The target is a HEPN domain-containing protein from Thermoproteota, and the sequence used here may be one domain of it. The binder, a nanobody, addresses a site made of helical surface and adjoining loops.

Target sequence: MEYLKENAEYFEKKAREAFEEGVYNFTLFFAEQALQLYIKYILVKTIGDYPKTHSFSTLFQILAEIIDSAYEFYDKYSELFELLEDAYITVRYFGRKYSKTTAEKILRLIDEFKEVFDKWL

Starting nanobody: EVQLVESGGGLVQPGGSLRLSCAASGGSSGLRVMGWFRQAPGKEREFVAAIVVLARFTAYADSVKGRFTISADNSKNTAYLQMNSLKPEDTAVYYCAKYNEYEWSDWGQGTLVTVSS

Here is the predicted structure of the unmutated complex.
């Protein structure tokens, strides 16, 4: 269980380092993995398991039944979560580039996530 | 505010089956996140199974995977635990609980399951 949180923190650190280096495609790539692991950590901590998926919509469908604020959070940021899902593939295999502005939004998404879900992290 | 009442416990031989029920009353909404726990004599209460009802996600302790099935019926405001292939080590008082965002709560008084030849 604790390795999920530790790995999430590692990927978040890498996302912020990539941002400072101006490598915005990897900012998104690492942020996707950080958010995946933060959510899965919360699921293990609360109900003992998580689904084997990378779908944020699936993860948030479960999380929203456990934590009421999760529904509104996903709804507010759904386009960014969809972008992150795409980046997992497009950065790794296709070299897609993303703007600094997009990367800034993604790092802010991590900040907002951690603030809203602080009690479970 | 929510009251949970377990039923369906009893004496059963190894290899047998029982179905436990957890009836909820007093709440204003349907079942959302429900769990089953058990406590054997001299041991701490341990997790058995959980269900996230609308997402249809279930989780099980390793010791019961493949033998126990948790389900819920919101039309009856009731959660269930189907226990198959019962073993003596499944002997315990079984409790249901509701998850309230922070912790498992609203514990019932429990129902005794005894698996003995």
């Amino acid at each position: 269980m604790e390795y999920l949180k530790e790995n999430a923190e590692y990927f978040e650190k890498k996302a912020r380092e990539a941002f400072e280096e101006g490598v915005y495609n990897f900012t998104l790539f690492f942020a996707e993995q950080a958010l995946q692991l933060y959510i899965k950590y919360i699921l293990v901590k609360t109900i003992g398991d998580y689904p084997k998926t990378h779908s944020f919509s699936t993860l948030f469908q479960i999380l929203a039944e456990i934590i009421d604020s999760a529904y509104e959070f996903y709804d507010k940021y759904s386009e960014l979560f969809e972008l992150l899902e795409d980046a997992y593939i497009t950065v790794r295999y296709f070299g897609r580039k993303y703007s600094k502005t997009t990367a800034e939004k993604i790092l802010r998404l991590i900040d907002e996530f951690k603030e809203v879900f602080d009690k479970w992290l | 505010e929510v009251q949970l009442v377990e039923s369906g416990g009893g004496l059963v031989q190894p290899g047998g089956s029982l179905r436990l029920s957890c009836a909820a009353s007093g709440g204003s909404s349907g079942l959302r996140v429900m769990g089953w726990f058990r406590q054997a004599p001299g041991k701490e209460r341990e997790f058995v199974a959980a269900i996230v009802v609308l997402a249809r996600f279930t989780a099980y302790a390793d010791s019961v995977k493949g033998r126990f099935t948790i389900s819920a019926d919101n039309s009856k405001n009731t959660a269930y635990l189907q226990m198959n292939s019962l073993k003596p080590e499944d002997t315990a008082v079984y409790y249901c609980a509701k998850y309230n965002e922070y912790e498992w709560s609203d514990w019932g008084q429990g129902t005794l399951v005894t698996v003995s030849s």

Residues are numbered sequentially along each chain, not by an antibody scheme. The target's helices contribute Thr46, Ile47, Gln61, Ile62, Glu65, Ile66, Lys119 and Trp120 to the site, and its loops add Gly48 through Pro51, Ile67 and Asp68. Hydrophobic side chains thus lie alongside several acidic ones.

Every structure and effect described here comes from computational prediction, and none has been measured. Each candidate carries substitutions in the nanobody and is compared with the parent sequence, meaning the best design up to that point.

The first candidate changes Glu101 to Gln in CDR3 and is expected to be a stronger binder. Glu101 holds a negative charge close to the target's Asp68. Glutamine is similar in size but neutral, and it hydrogen bonds to the Asp68 backbone while keeping its own backbone bond to the target's Trp120. Relief of charge repulsion is the likely benefit. The binder's Trp104 also gains contact with the target's Ile47. Gln101 joins the parent sequence.

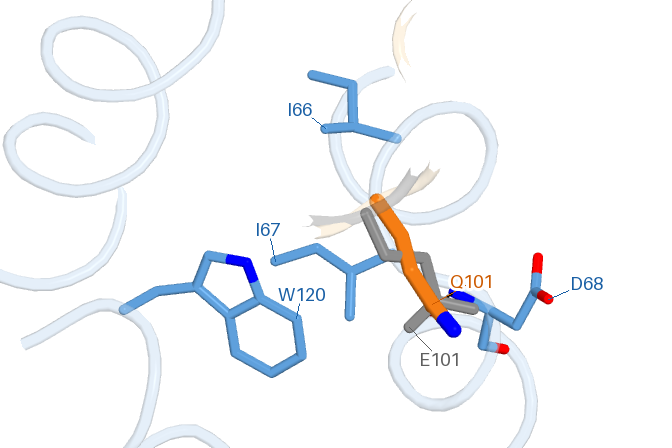
Glu101 to Gln beside the target's Ile66, Ile67, Asp68 and Trp120, with the old side chain gray, the new one orange and target residues blue. In every panel, a dashed line is a polar contact in that particular model; only those that persist from model to model count as bonds in the text.

Val52 to Arg in CDR2, together with Tyr102 to Lys in CDR3, is predicted to be severely damaging. In the parent, Val52 sits against the target's Ile62, Glu65 and Ile66, and Tyr102 lies on its Lys119 and Trp120. The candidate yields no reliable complex. A long, charged residue may not fit among the isoleucines, and lysine may be repelled by Lys119, but the two effects cannot be separated.

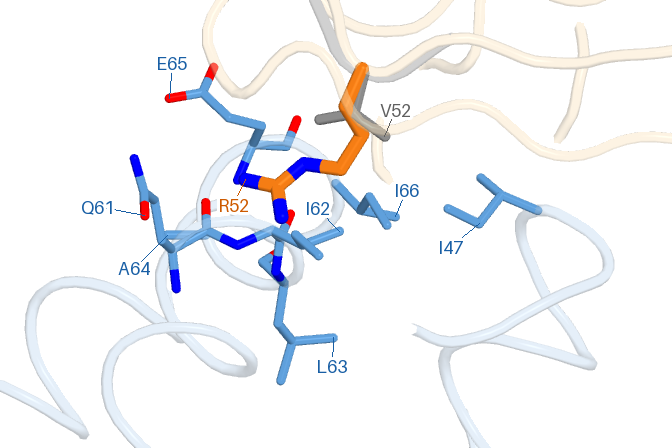
Val52 to Arg, laid onto the parent's pose near the target's Ile47, Ile62, Glu65 and Ile66.

With Phe57 to His in CDR2 and Tyr102 to Trp, the nanobody is expected to be a much weaker binder. Phe57 normally spreads across the target's Ile47, Asp49, Tyr50, Pro51 and Ile62. No dependable binding mode emerges here, so there are no new contacts to inspect. Histidine may be too polar for that patch, or tryptophan too bulky beside the target's Lys119 and Trp120.

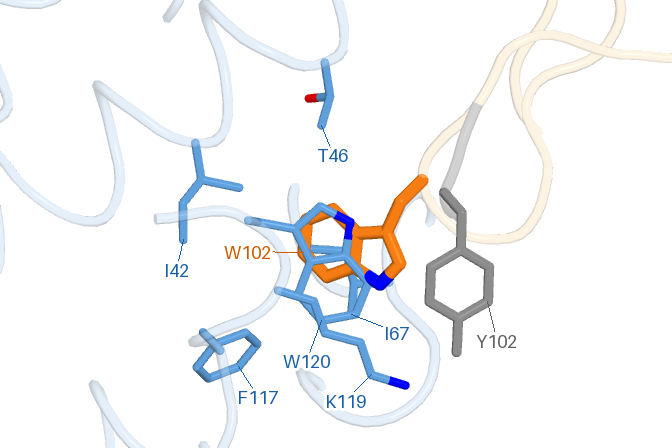
Tyr102 to Trp, superimposed on the parent's pose by the target's Lys119 and Trp120.

Pairing Leu54 to Arg in CDR2 with Trp104 to Leu in CDR3 is predicted to be highly damaging. Leu54 rests on the target's Glu65, while Trp104 touches its Ile47 and hydrogen bonds to the backbone of its Thr46. The candidate cannot be placed with confidence. Leucine lacks both the broad ring and the hydrogen bond donor of tryptophan, though this pair alone does not show which substitution is responsible.

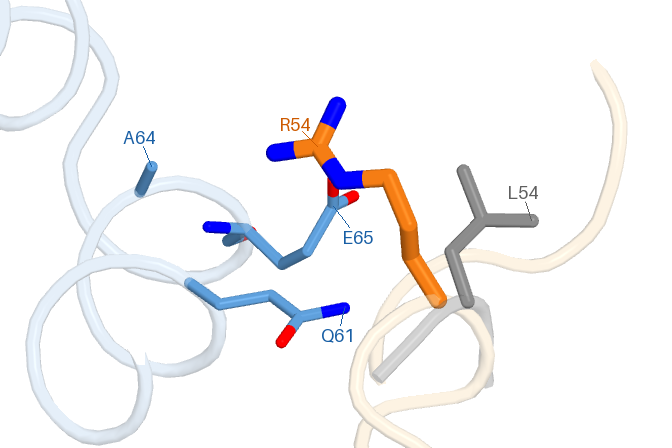
Leu54 to Arg, laid onto the parent's pose near the target's Gln61, Ala64 and Glu65.

A candidate carrying Leu54 to Tyr and Ala55 to Asn, both in CDR2, is expected to be a weaker binder. Tyr54 still meets the target's Glu65, but Asn55 touches only Ile62, where alanine also reached Gln61. The binder's Val52 loses the target's Ile62, and Trp104 loses Ile47. Two larger, more polar neighbors may keep the loop from settling closely against the helix.

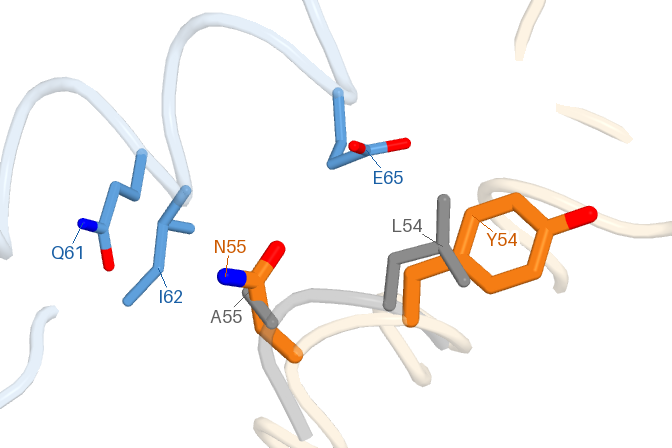
Leu54 to Tyr and Ala55 to Asn with the target's Gln61, Ile62 and Glu65.

Gln101 to Asp, made alone, is predicted to be very damaging. The parent's glutamine hydrogen bonds to the backbone of the target's Asp68, whereas the aspartate version has no trustworthy pose. Aspartate returns a negative charge to this spot on a shorter side chain with no amide to donate a hydrogen bond. Both acids therefore fare worse than glutamine, consistent with repulsion from Asp68.

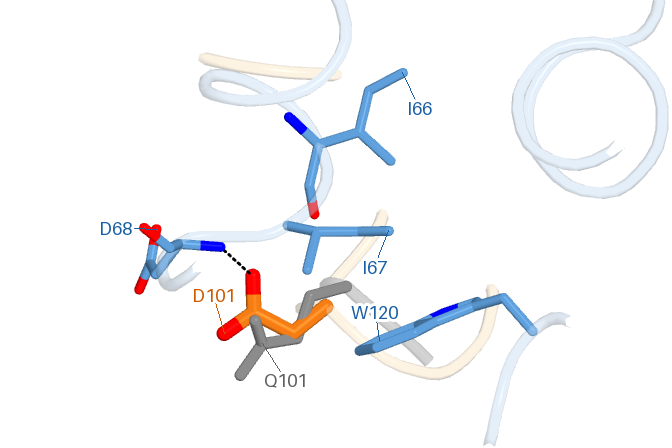
Gln101 to Asp near the target's Ile66, Ile67, Asp68 and Trp120.

Changing Arg32 to Met in CDR1 and Ala50 to Met in CDR2 gives what is expected to be a far weaker binder. Arg32 forms salt bridges with the target's Glu65 and Asp68 and hydrogen bonds to the Ala64 and Glu65 backbone, while Ala50 only grazes the target's Ile47. The candidate's placement is unresolved. Lost charge pairing at position 32 and crowding at position 50 are both plausible causes.

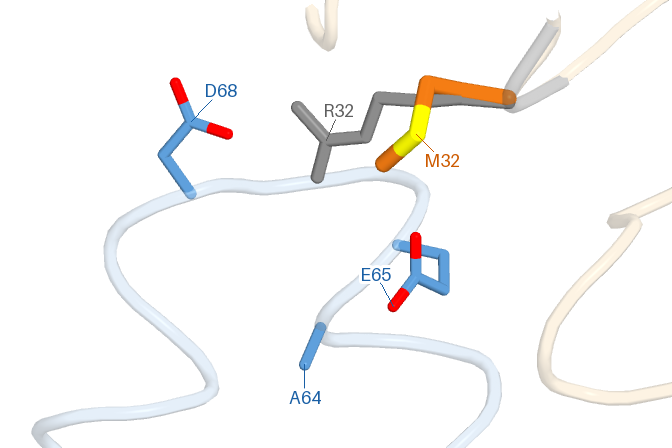
Arg32 to Met, superimposed on the parent's pose beside the target's Ala64, Glu65 and Asp68.

Leu54 to Arg returns, now with Tyr99 to Arg in CDR3, and the combination is predicted to be strongly advantageous. Arg54 lies against the target's Glu65, as leucine did. Arg99 keeps tyrosine's contact with the target's Thr46 but not with Ile66. Elsewhere, the binder's Arg32 loses its salt bridge to Asp68, and Val52 leaves Ile66.

These contacts do not explain the gain. Added positive charge may suit the acidic site, although neither new arginine shows a salt bridge. Since Arg54 is acceptable here, its earlier pairing probably suffered from Leu104. Both arginines enter the parent sequence.

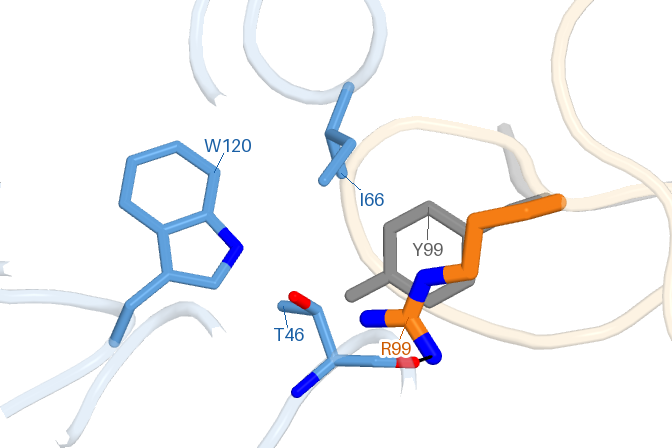
Tyr99 to Arg with the target's Thr46, Ile66 and Trp120.

Trp104 to Val alone is expected to make a weaker binder. Tryptophan reaches the target's Ile47, while the much smaller valine makes no lasting contact. The surrounding interface shifts too: the binder's Arg32 trades Glu65 for Asp68 as its salt bridge partner, and Val52 gains the target's Ile47 and Ile66, while Val33 and Gln101 lose contacts. The large ring may help seat CDR3.

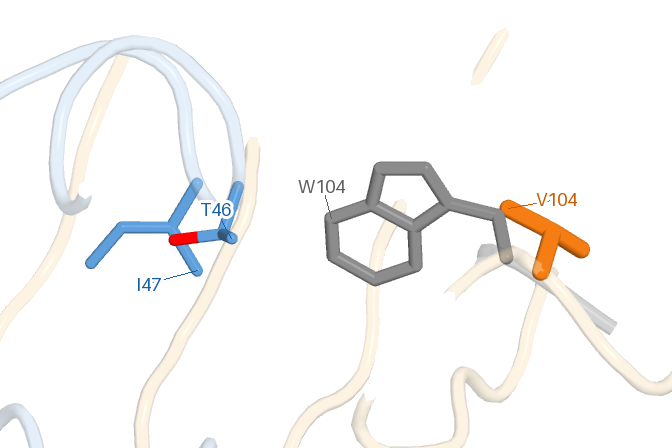
Trp104 to Val next to the target's Thr46 and Ile47.

Reverting both Arg99 to Tyr and Gln101 to Glu is predicted to be heavily damaging. Tyr99 regains the target's Ile66, and Glu101 retains the hydrogen bonds to Asp68 and Trp120 but again puts like charges close together. The pair makes CDR3 more negative, which probably outweighs the recovered contact. Arg54 is still present, so it cannot sustain the predicted gains by itself.

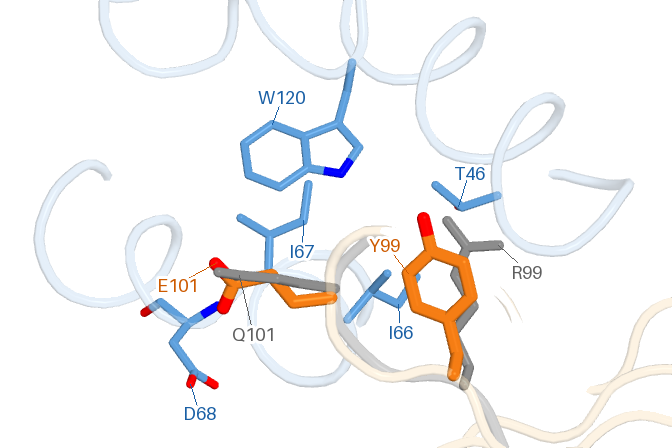
Arg99 to Tyr and Gln101 to Glu with the target's Thr46, Ile66, Asp68 and Trp120.

The candidate with Ala55 to Met and Phe57 to Ser is expected to be a much weaker binder. In the parent, both binder residues touch the target's Ile62, and Phe57 also covers Ile47 and the loop from Asp49 to Pro51. No credible complex is found. Serine would leave much of that surface uncovered, and methionine may be too long for alanine's place.

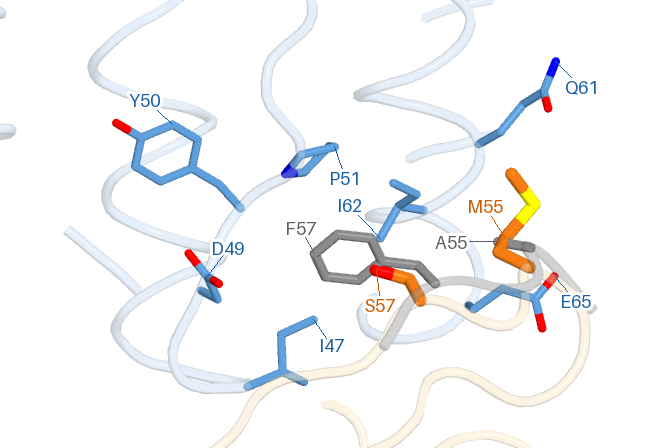
Ala55 to Met and Phe57 to Ser with the target's Ile47, Tyr50, Pro51 and Ile62.

Phe57 to Leu with Tyr102 to Phe is predicted to be severely damaging. Phe102 preserves the contacts with the target's Lys119 and Trp120. Leu57 keeps the target's Ile47 and Pro51 but gives up Asp49, Tyr50 and Ile62, and the binder's Val52 also slips off Ile62. This suggests that position 57 needs a broad ring as well as hydrophobicity, although a cost from removing the Tyr102 hydroxyl cannot be excluded.

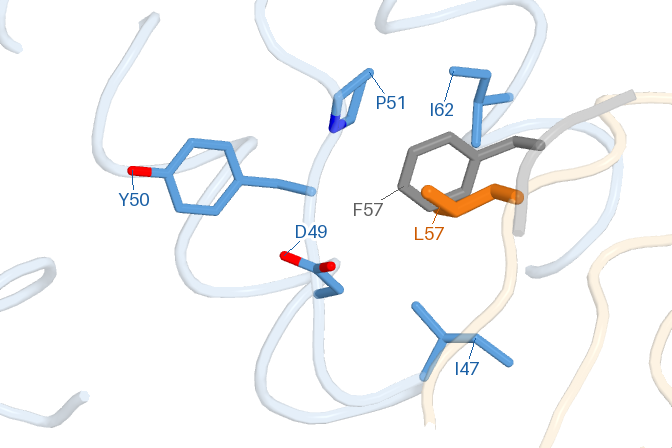
Phe57 to Leu with the target's Ile47, Asp49, Tyr50, Pro51 and Ile62.

A far weaker binder is expected when Val52 to Asn is combined with Tyr102 to Ser. The parent uses Val52 against the target's Ile62 and Glu65, and Tyr102 against its Lys119 and Trp120. With polar residues at both places, the pose is uncertain. Either substitution could remove useful nonpolar surface.

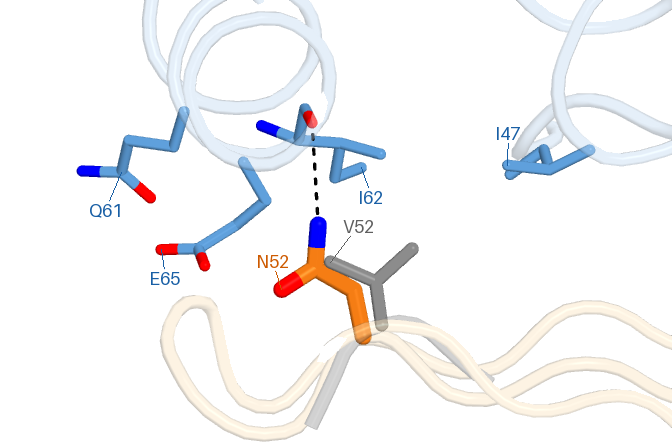
Val52 to Asn near the target's Ile47, Gln61, Ile62 and Glu65.

Ala50 to Thr, along with Asn100 to Tyr in CDR3, is predicted to be damaging. Both original residues only brush the target. Thr50 now hydrogen bonds to the backbone of the target's Ile47, and Tyr100 to its Asp68. Meanwhile, the binder's Gln101 rearranges, losing its packing against Ile67 and Asp68 and its bond to the Asp68 backbone, while bonding instead to the Asp68 side chain and Ile66 backbone. The added hydrogen bonds may not repay that disturbance.

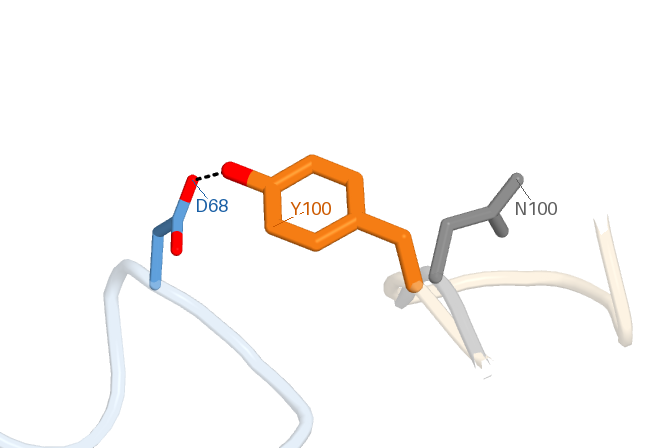
Asn100 to Tyr beside the target's Asp68.

Val52 to Ser, with no accompanying change, is expected to give a much weaker binder. Valine's contacts with the target's Ile62 and Glu65 give way to a complex that cannot be modelled reliably. Serine is small, so crowding is unlikely. Together with the arginine and asparagine candidates, this points to a need for a nonpolar side chain facing the target's isoleucines.

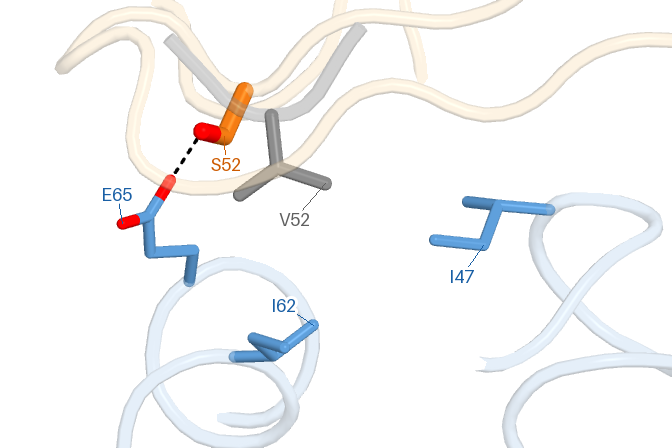
Val52 to Ser with the target's Ile47, Ile62 and Glu65.

Arg99 to Tyr combined with Trp104 to Phe is predicted to be highly damaging. Tyr99 again touches the target's Thr46 and Ile66, while Phe104 loses Ile47 and only skims Thr46. The binder's Arg32 recovers its salt bridge with Asp68, to no apparent benefit. Losing the positive charge, shrinking the ring, or both could account for the result.

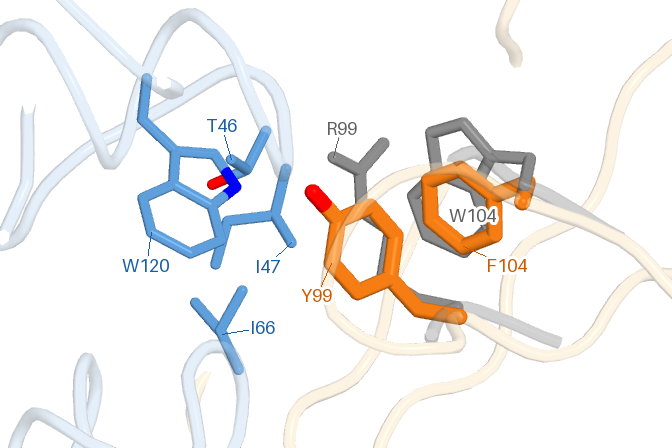
Arg99 to Tyr and Trp104 to Phe with the target's Thr46, Ile47 and Ile66.

The candidate with Arg32 to Lys and Ser105 to Ala in CDR3 is expected to be a stronger binder. Arginine's salt bridge with the target's Glu65 dwindles to a faint contact from lysine, and position 105 has no persistent target contact either way. Elsewhere, the binder's Val52 gains Ile47 and Ile66, and Gln101 gains a hydrogen bond to Asp68, while Val33 loses Glu65 and Gln101 loses Ile67. The benefit may come indirectly from this reseating and cannot be assigned to either substitution. Both pass into the parent sequence.

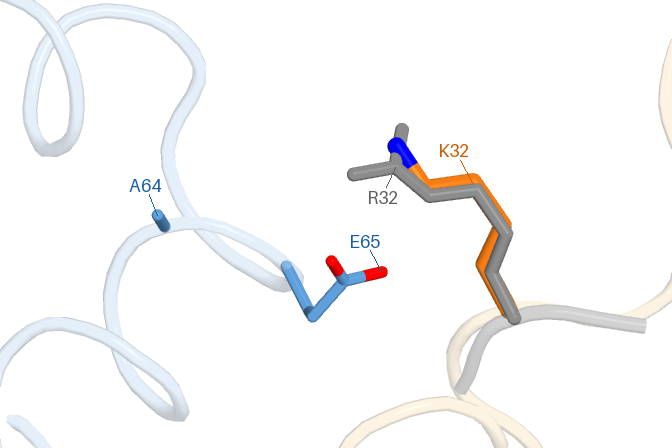
Arg32 to Lys beside the target's Ala64 and Glu65.

On its own, Arg99 to Ser is predicted to be very damaging. Arginine reaches the target's Thr46, whereas serine has no stable contact. The binder's Val52 also loses Ile62, and Gln101 loses its hydrogen bond to the Asp68 side chain. Arg99 thus appears to matter more than its modest contact suggests, perhaps through length, charge or support for the loop.

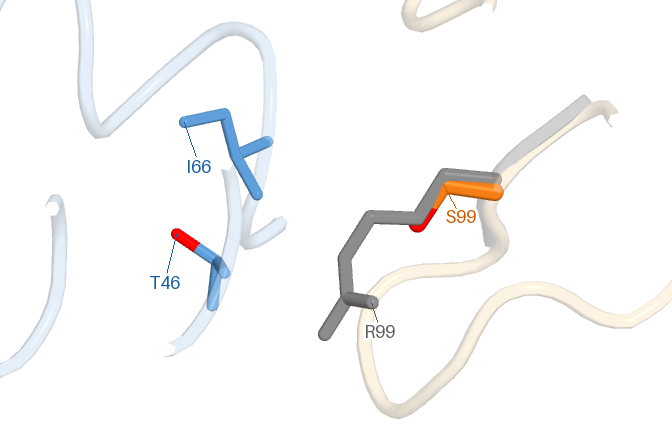
Arg99 to Ser with the target's Thr46 and Ile66.

Arg99 to Thr is likewise expected to yield a far weaker binder. Threonine also falls short of the target's Thr46. Gln101 again loses its bond to the Asp68 side chain, and the binder's framework residue Phe47 leaves the target's Gly48. Because tyrosine reaches Thr46 yet appears only in lower-ranked counterparts of the arginine designs, reach alone is probably insufficient.

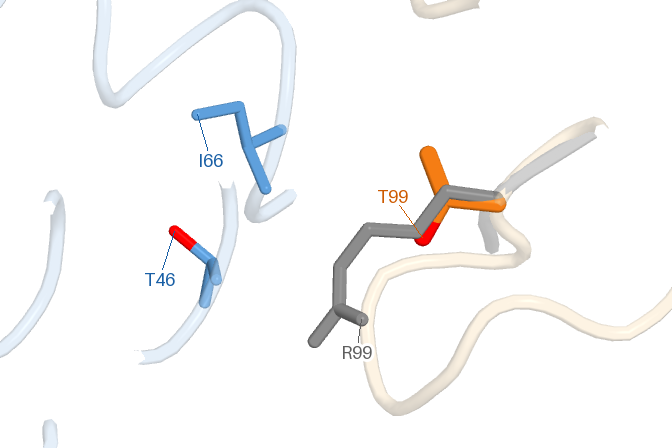
Arg99 to Thr with the target's Thr46 and Ile66.

The best design overall carries Arg32 to Lys, Leu54 to Arg, Tyr99 to Arg, Glu101 to Gln and Ser105 to Ala. It is expected to be a much stronger binder than the starting nanobody, and its interface is predicted with confidence.

Final sequence: EVQLVESGGGLVQPGGSLRLSCAASGGSSGLKVMGWFRQAPGKEREFVAAIVVRARFTAYADSVKGRFTISADNSKNTAYLQMNSLKPEDTAVYYCAKRNQYEWADWGQGTLVTVSS

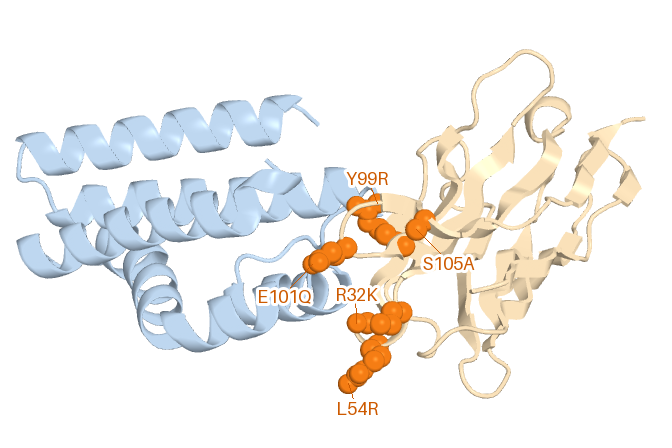
The whole final complex, with the target pale blue, the binder pale orange and side chains that differ from the start as orange spheres.

For this target, the predictions favor a hydrophobic CDR2 core over its Ile47, Ile62 and Ile66. Binder position 52 needs a compact nonpolar residue such as valine. Position 57 appears to need phenylalanine's broad ring, extending onto the target's loop from Asp49 to Pro51. Alanine is the safest choice at 50 and 55, although larger residues were tried there only in pairs.

In CDR3, the predictions favor long, positive arginine at 99, by the target's Thr46, and neutral glutamine at 101, hydrogen bonding with its Asp68 and Trp120. Tyr102, against the target's Lys119 and Trp120, is worth keeping, though it was never changed alone. So is Trp104, despite having no steady contact in the final model. Near the target's Glu65, the best design has Lys32 and Arg54, whose individual contributions remain unresolved.

The substitutions to avoid are acids at 101, polar or charged residues at 52, short side chains at 99 and smaller ones at 57 or 104. Extra hydrogen bonds and salt bridges do not reliably improve the predictions, which favor a well-seated hydrophobic core with neutral or positive groups facing the target's acids.